The target is a DUF7768 domain-containing protein from the Terrabacteria group.

Target sequence: MPDNKRTLVYICSPYSGDVAANVKAAREYCRLAVEKGYIPVAPHLLYPQFMDDNNPAERKLGMSFGNALMDRCSEVWVCGDRLSSGMEAEFDRASEKNMTIKFVTEEDRCKNYGRPRIL

Starting binder: GLSEREILREILDDIPGLTEKERDEILEKLVKNKVVKAVMKMGSMRLLKKFVKHLANLYKAGKWPDDNQ

The two are predicted to dock like this:
Amino acid sequence: MPDNKRTLVYICSPYSGDVAANVKAAREYCRLAVEKGYIPVAPHLLYPQFMDDNNPAERKLGMSFGNALMDRCSEVWVCGDRLSSGMEAEFDRASEKNMTIKFVTEEDRCKNYGRPRIL
Amino acid sequence: GLSEREILREILDDIPGLTEKERDEILEKLVKNKVVKAVMKMGSMRLLKKFVKHLANLYKAGKWPDDNQ
């Protein structure tokens, strides 16, 4: 692996629903990216800490921040076993920009960390 | 049910603007692609169709991803 500079990867994974389980899974996907020599970018682990996802204007603004960060990434990792509407929009943007798109399943995550799927 | 190859071929047949030769070439690359196999195991046909279309667009642009095999 090159030692001087790591590539940025956008982590696209579920957030809404079981937020606690989804946040835990997202952290593990980010850890996989670190182990593979990437810089993970996970806006859904950051912006909800100080922006209100239940406020439509703040949700829209947070999504635009995520898009701006994705535009700085070389790759997008679509993570998990489903594609939410928010993840679908992120996939479509990445595809329109001809970005490298990779998939990391819940099985890949659970096998790497030796634990069952979180409900 | 359909085999992995048959599923991928049906998806490619629905993508407009591909020649038969292009569909054959893309299919051979898809069946070898590790990421395609992972997406098929996820069980979402909607996601698989989106990804196959994305890869077909990359193929036509001369940008097939080397590291996705």
């Amino acid at each position: 692996m090159p030692d001087n500079k790591r590539t940025l990867v956008y982590i696209c994974s579920p957030y809404s629903g079981d937020v606690a389980a989804n946040v835990k899974a997202a952290r593990e996907y980010c850890r996989l990216a670190v182990e593979k020599g990437y810089i993970p970018v996970a806006p859904h682990l950051l912006y909800p800490q100080f922006m209100d996802d239940n406020n439509p204007a703040e949700r829209k603004l947070g999504m635009s921040f995520g898009n701006a960060l994705m535009d700085r990434c070389s790759e997008v990792w679509v993570c998990g076993d489903r594609l939410s509407s928010g993840m679908e929009a992120e996939f479509d943007r990445a595809s329109e920009k001809n970005m490298t798109i990779k998939f990391v399943t819940e099985e890949d995550r659970c096998k790497n960390y030796g634990r069952p799927r979180i409900l | 049910g359909l085999s992995e190859r048959e599923i991928l071929r049906e998806i490619l047949d629905d993508i407009p603007g591909l020649t038969e030769k292009e569909r054959d070439e893309i299919l051979e690359k898809l069946v070898k692609n590790k990421v395609v196999k992972a997406v098929m195991k996820m069980g979402s046909m909607r996601l698989l169709k989106k990804f196959v279309k994305h890869l077909a667009n990359l193929y036509k642009a001369g940008k097939w991803p080397d590291d996705n095999q």

Nothing here was measured: every structure and every effect on binding is a model's prediction.

If the binder carried G43F, would its predicted binding get stronger? Yes, it would. Gly43, in a binder loop, has no side chain and makes no lasting contact with the target. Phenylalanine reaches the target's Asp81, Arg82 and Phe103, and the binder's Leu47 also gains a contact with target Phe91. The ring probably helps by covering surface that glycine leaves bare. G43F is carried forward.

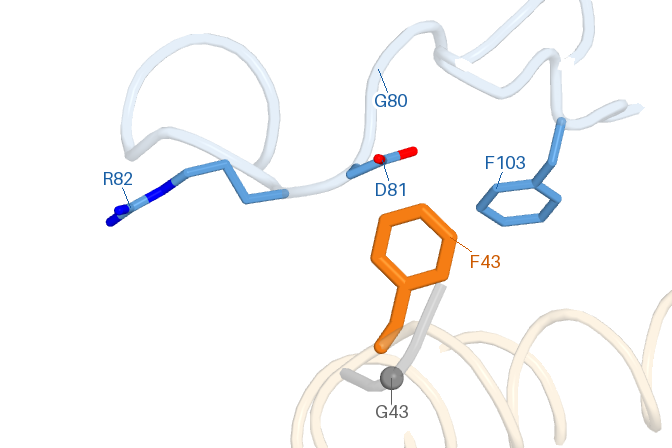
G43F beside target Asp81, Arg82 and Phe103, with the old residue in gray, the new side chain in orange and target residues in blue. Dashes in these pictures mark polar contacts in a single prediction; the text goes by what most predictions agree on, which may be fewer bonds.

Is R46H/K50Y something I'd regret ordering? Probably; predicted binding gets much worse. In the binder's fourth helix, Arg46 forms a salt bridge with target Glu88, and Lys50 forms them with both Glu88 and Asp92. After the changes, the model cannot place the binder reliably. Losing positive charge opposite this acidic patch is a likely cause, though this step cannot divide the blame. Both changes are dropped.

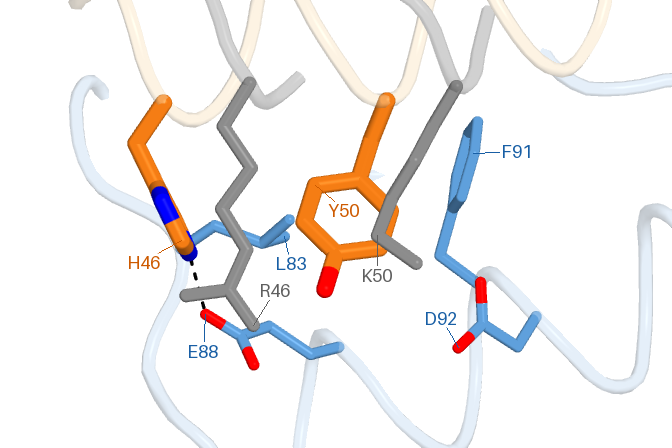
R46H/K50Y near target Leu83, Glu88, Phe91 and Asp92.

What does V39L do to the computed strength of the complex? It weakens it. Val39, in the binder's third helix, rests against target Phe103, whereas leucine finds no consistent partner. Binder Met42 also loses target Thr105, and binder Phe43 loses Arg82 and Phe103. The longer side chain seems to fit poorly and unsettle its neighbours, so valine stays.

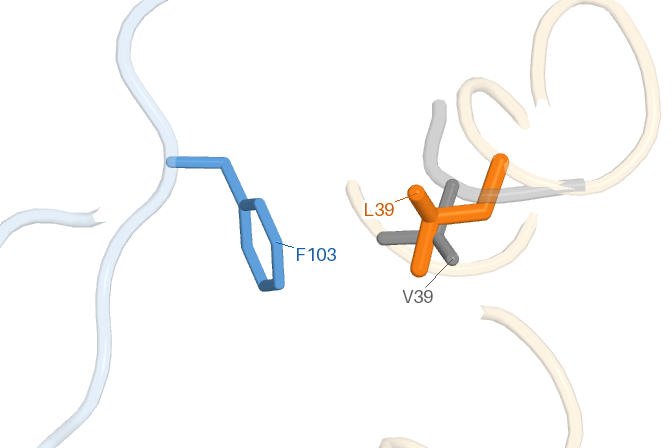
V39L next to target Phe103.

Does F51H improve predicted binding? No, it makes it worse. Phe51, in the binder's fourth helix, lies against two target rings, Phe91 and Phe103. Histidine keeps only Phe103, while binder Phe43 trades target Arg82 for Gly80. A smaller, more polar ring is probably a poorer match for this hydrophobic surface, and the change is set aside.

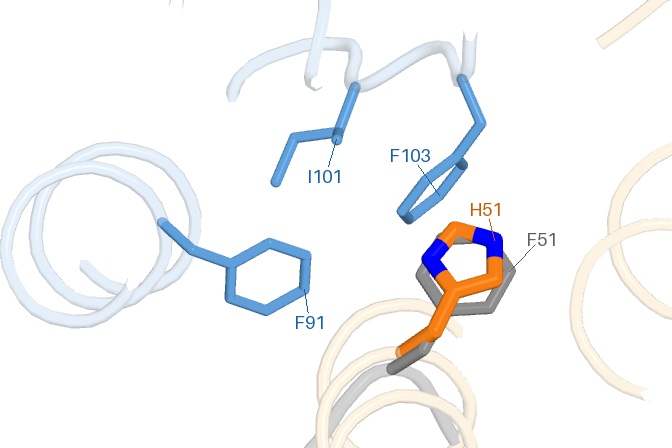
F51H with target Phe91, Ile101 and Phe103.

If the binder carried F51L, would it be expected to bind more tightly? No, predicted binding would weaken sharply. With leucine replacing the ring that meets target Phe91 and Phe103, no dependable bound arrangement emerges. Taken with the histidine result, this suggests that the position needs both the broad shape and the nonpolar character of phenylalanine. The binder keeps Phe51.

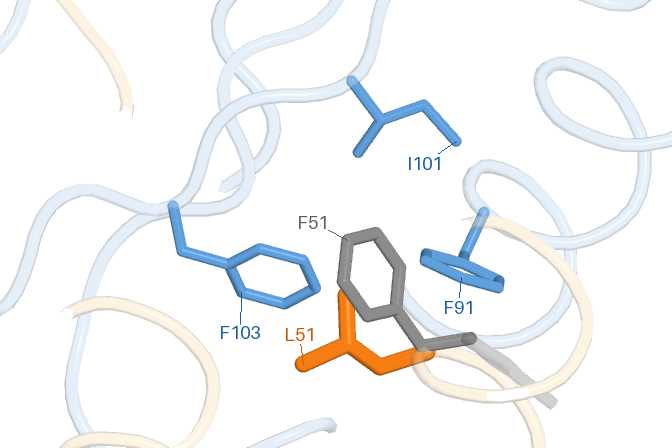
F51L with target Phe91, Ile101 and Phe103.

Would I regret ordering L47F? Not really; predicted binding is about the same. At this position in the binder's fourth helix, leucine and phenylalanine both touch target Leu83, Phe91 and Phe103. Elsewhere, binder Phe43 gains target Leu83, binder Lys50 loses Phe91, and binder His54 exchanges Asn98 for Phe91. These shifts may cancel out. The best design so far still carries only G43F.

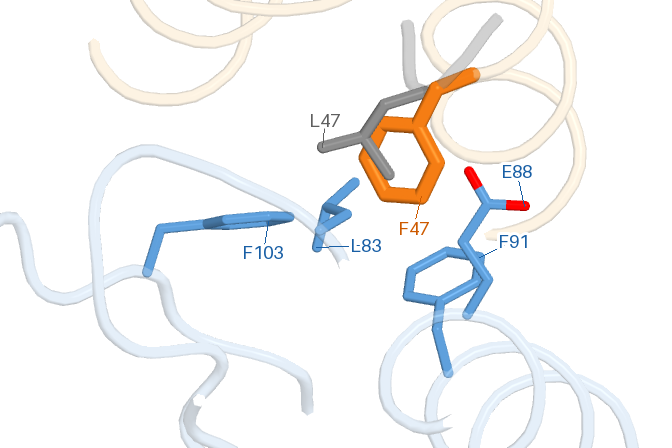
L47F among target Leu83, Glu88, Phe91 and Phe103.

What does L47A do to the modelled strength of the complex? It weakens it. Alanine still touches target Leu83 but loses Phe91 and Phe103. Binder His54 picks up target Phe91, and binder Phe43 swaps Arg82 for Gly80. A lone methyl group is probably too short to fill the space beside the two target rings, so leucine remains.

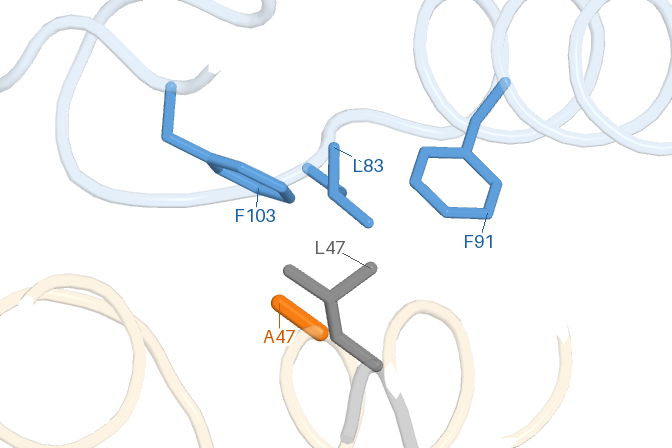
L47A facing target Leu83, Phe91 and Phe103.

Does L47Y improve binding in the model? No, it makes it far worse. Leucine's contacts with target Leu83, Phe91 and Phe103 give way to a complex too uncertain to interpret. Since phenylalanine is tolerated here, the ring alone is unlikely to be the problem. Tyrosine's extra hydroxyl may crowd the site or be buried without a hydrogen-bond partner. The change is discarded.

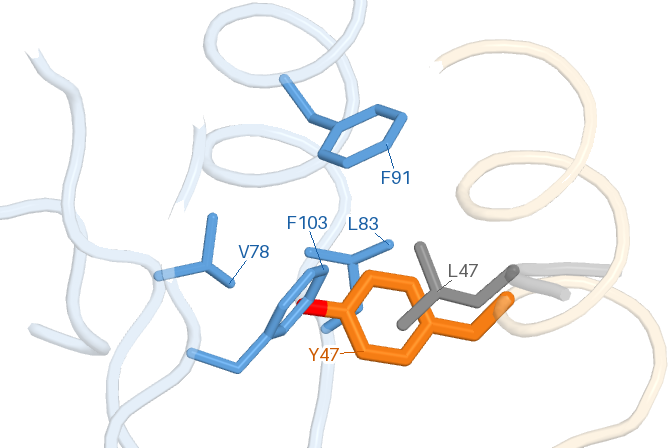
L47Y near target Val78, Leu83, Phe91 and Phe103.

If the binder carried N57I, would its predicted binding get stronger? No, it would weaken greatly. Asn57, in the binder's fourth helix, only grazes target Asn98, yet with isoleucine the model loses confidence in where the binder sits. So slight a contact does not explain so large an effect. Asparagine stays.

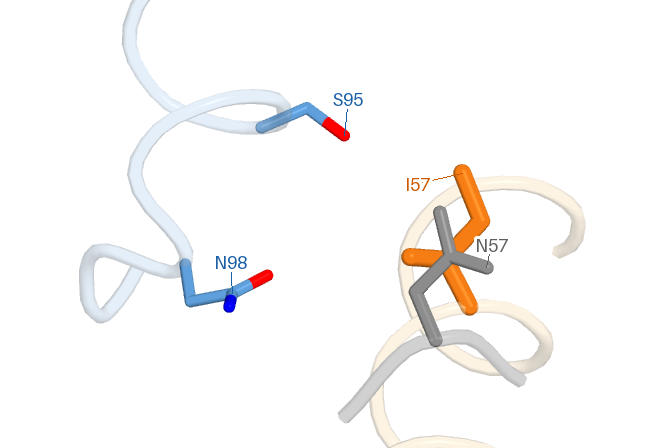
N57I beside target Ser95 and Asn98.

Is A61Q a change I'd regret ordering? Probably; computed binding gets worse. Ala61, farther along the same binder helix, hardly reaches target Asn98, while glutamine forms a hydrogen bond with it. The contacts do not account for the decline, although a hydrogen bond need not repay the cost of stripping water from a flexible side chain and holding it still. Alanine is retained.

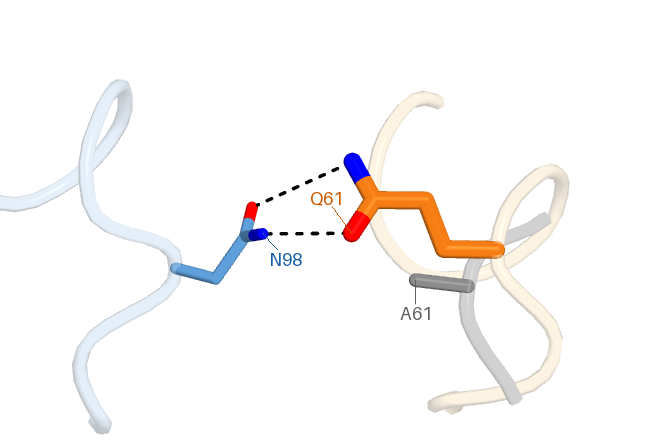
A61Q beside target Asn98.

What does K50Y alone do to the predicted strength of the complex? It weakens it severely. Binder Lys50 leans on target Glu88 and Phe91 and pairs its charge with Glu88 and Asp92. Tyrosine cannot make those salt bridges, and the binder's placement becomes uncertain. This change is enough to cause a large loss without R46H, whose own effect remains unknown. Lysine stays.

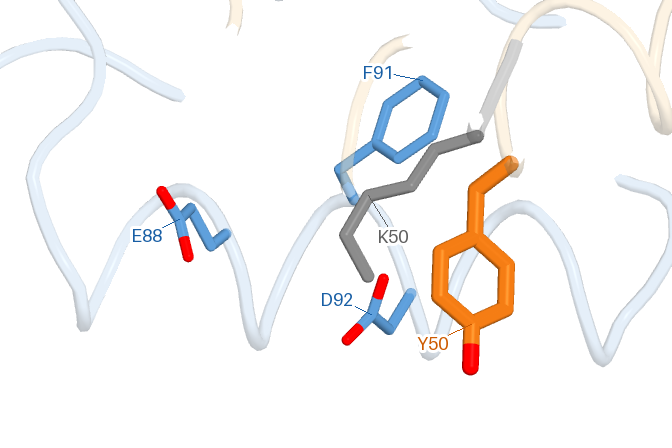
K50Y opposite target Glu88, Phe91 and Asp92.

Does V35D improve predicted binding? Yes, by a wide margin. Val35, in the binder's third helix, touches only target Phe103. Aspartate keeps that contact, adds target Lys102 and forms a hydrogen bond to the backbone of Phe103. Binder Phe51 also gains target Ile101. A polar group anchored to the target strand plausibly explains the gain, and the nearby lysine may suit the negative charge, though no salt bridge is seen. V35D joins G43F in the best design so far.

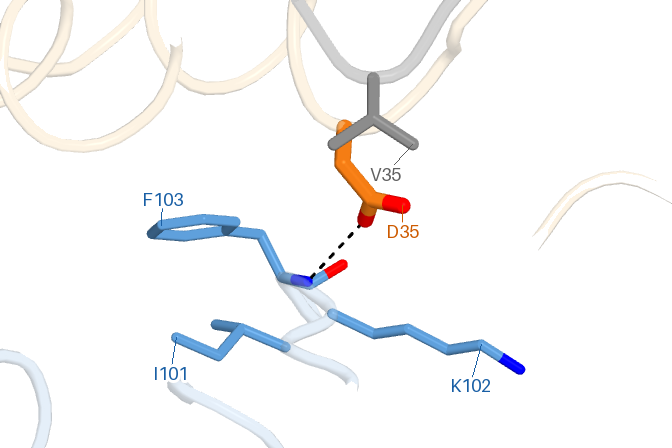
V35D along target Ile101, Lys102 and Phe103.

If the binder now carried L47F/Q69N, would its modelled binding get stronger? Yes, it would. Binder Phe47 keeps leucine's contacts with target Leu83, Phe91 and Phe103 and adds Glu88, while binder Phe51 loses target Ile101. Residue 69, at the binder's tail, has no lasting target contact in either form. Fuller packing at 47 is a tempting explanation, but L47F alone is neutral in the earlier design, so neither change can take sole credit. Both are carried forward.

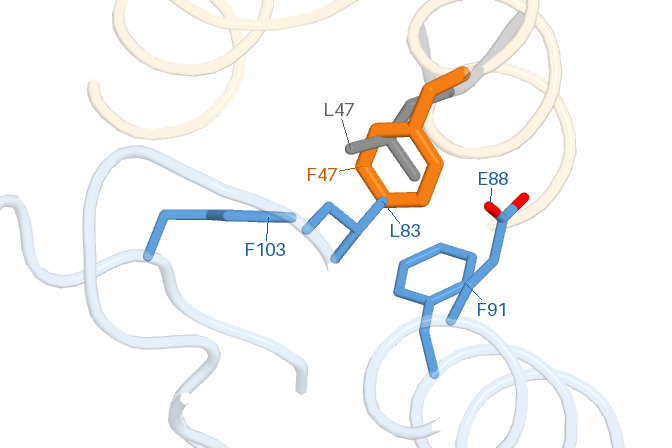
L47F with target Leu83, Glu88, Phe91 and Phe103.

Is F43Y something I'd regret ordering? Not really; predicted binding is essentially unchanged. Tyrosine preserves the binder loop's contacts with target Asp81, Arg82, Leu83 and Phe103 and adds a hydrogen bond to the backbone of Gly80. That bond may merely replace one to water, leaving the ring to do the useful work. The binder keeps Phe43.

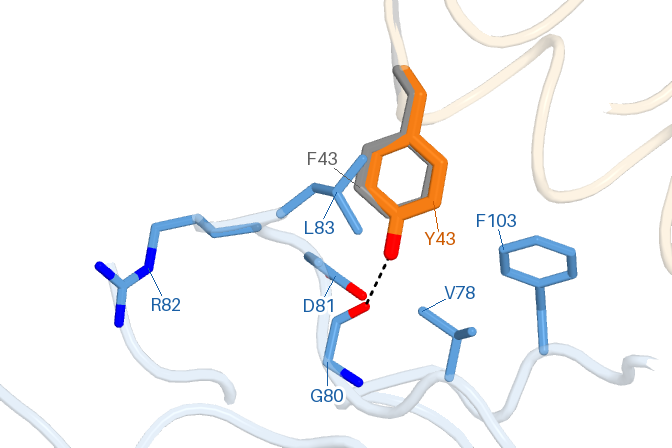
F43Y near target Gly80, Asp81, Arg82, Leu83 and Phe103.

What does D35H do to the computed strength of the complex? Nothing notable. Like aspartate, histidine sits against target Lys102 and Phe103 and bonds to the Phe103 backbone. This suggests that the advantage over valine comes from these shared contacts more than from negative charge. Aspartate stays.

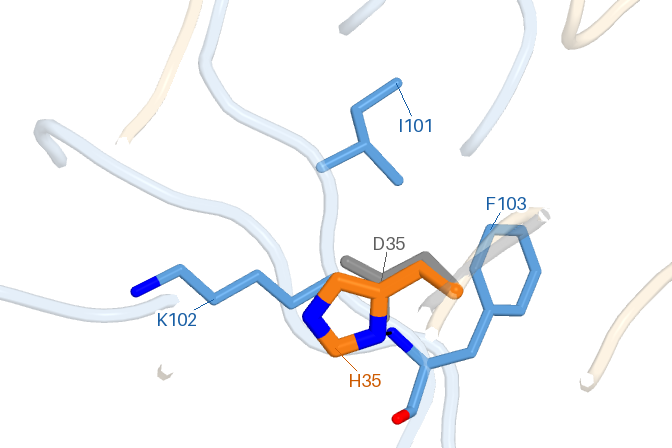
D35H along target Ile101, Lys102 and Phe103.

Does F43I/D67K improve predicted binding? No, it makes it much worse. Isoleucine holds none of the ring's contacts with target Asp81, Arg82, Leu83 and Phe103. In the binder's tail, Asp67 just brushes target Lys102, and its lysine replacement has no steady partner. Binder Met42 also loses target Thr105, and binder Phe47 loses Glu88. The missing ring seems the likelier cause, but repulsion between the lysines could contribute, and neither change is tested alone. Both are dropped.

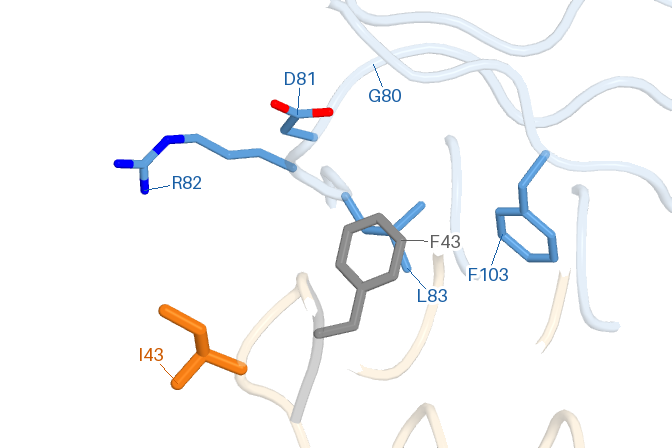
F43I near target Asp81, Arg82, Leu83 and Phe103.

If the binder carried L58F, would it be expected to bind more strongly? No, predicted binding would weaken instead. Leu58, in the binder's fourth helix, touches target Asn98, and phenylalanine extends to Met99 and Thr100 as well. The wider contact does not explain the loss, though a bulky ring may be ill suited to this fairly polar stretch. Leucine is kept.

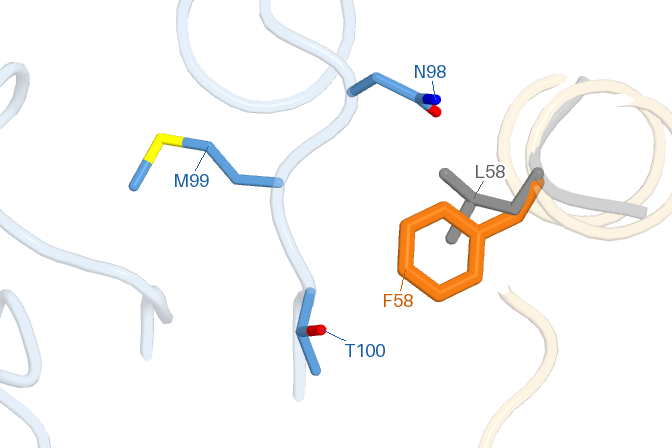
L58F beside target Asn98, Met99 and Thr100.

Would I regret ordering A61S? Not really; modelled binding stays about the same. Serine, like alanine, only skims target Asn98, so a small side chain seems to sit at this edge of the interface without contributing much. The change is not adopted.

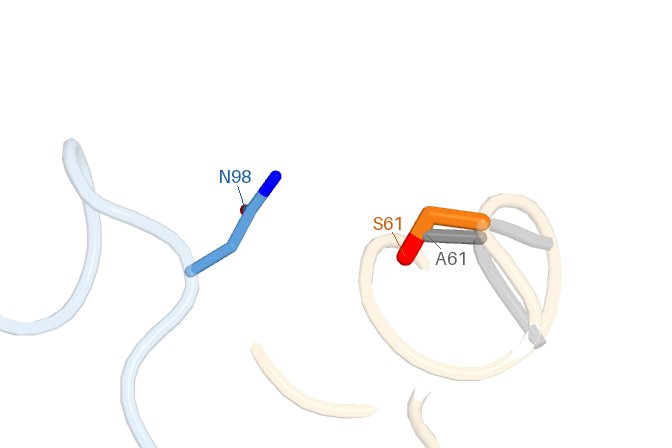
A61S beside target Asn98.

The best design overall carries V35D/G43F/L47F/Q69N. It is predicted to bind far better than the starting binder, and the model is confident about its interface.

Final binder: GLSEREILREILDDIPGLTEKERDEILEKLVKNKDVKAVMKMFSMRFLKKFVKHLANLYKAGKWPDDNN

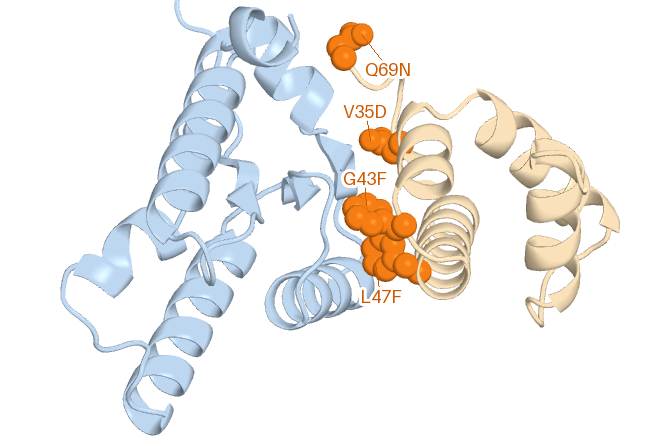
The whole final complex, with the target in pale blue, the binder in pale orange and the side chains that differ from the start as orange spheres.

The predictions favor a binder that covers the target's Leu83, Phe91 and Phe103 with well-fitted hydrophobic side chains. That means valine over leucine at binder position 39, phenylalanine over histidine or leucine at 51, and leucine or phenylalanine at 47, avoiding alanine and tyrosine there. Phenylalanine or tyrosine at 43 extends this cover to the target loop around Asp81 and Arg82.

Around that core, they favor aspartate or histidine at binder position 35, bonding to the backbone of target Phe103, and lysine over tyrosine at 50, facing target Glu88 and Asp92. Binder Arg46 pairs with target Glu88, Met42 rests on target Asp81 and Thr105, and His54 bonds to target Ser95 and the Met99 backbone, though none of these three is changed on its own. Near target Asn98, the predictions favor keeping binder Asn57 and Leu58 and a small residue at 61. Isoleucine, phenylalanine and glutamine at those respective positions all weaken predicted binding, even though the last two add contacts.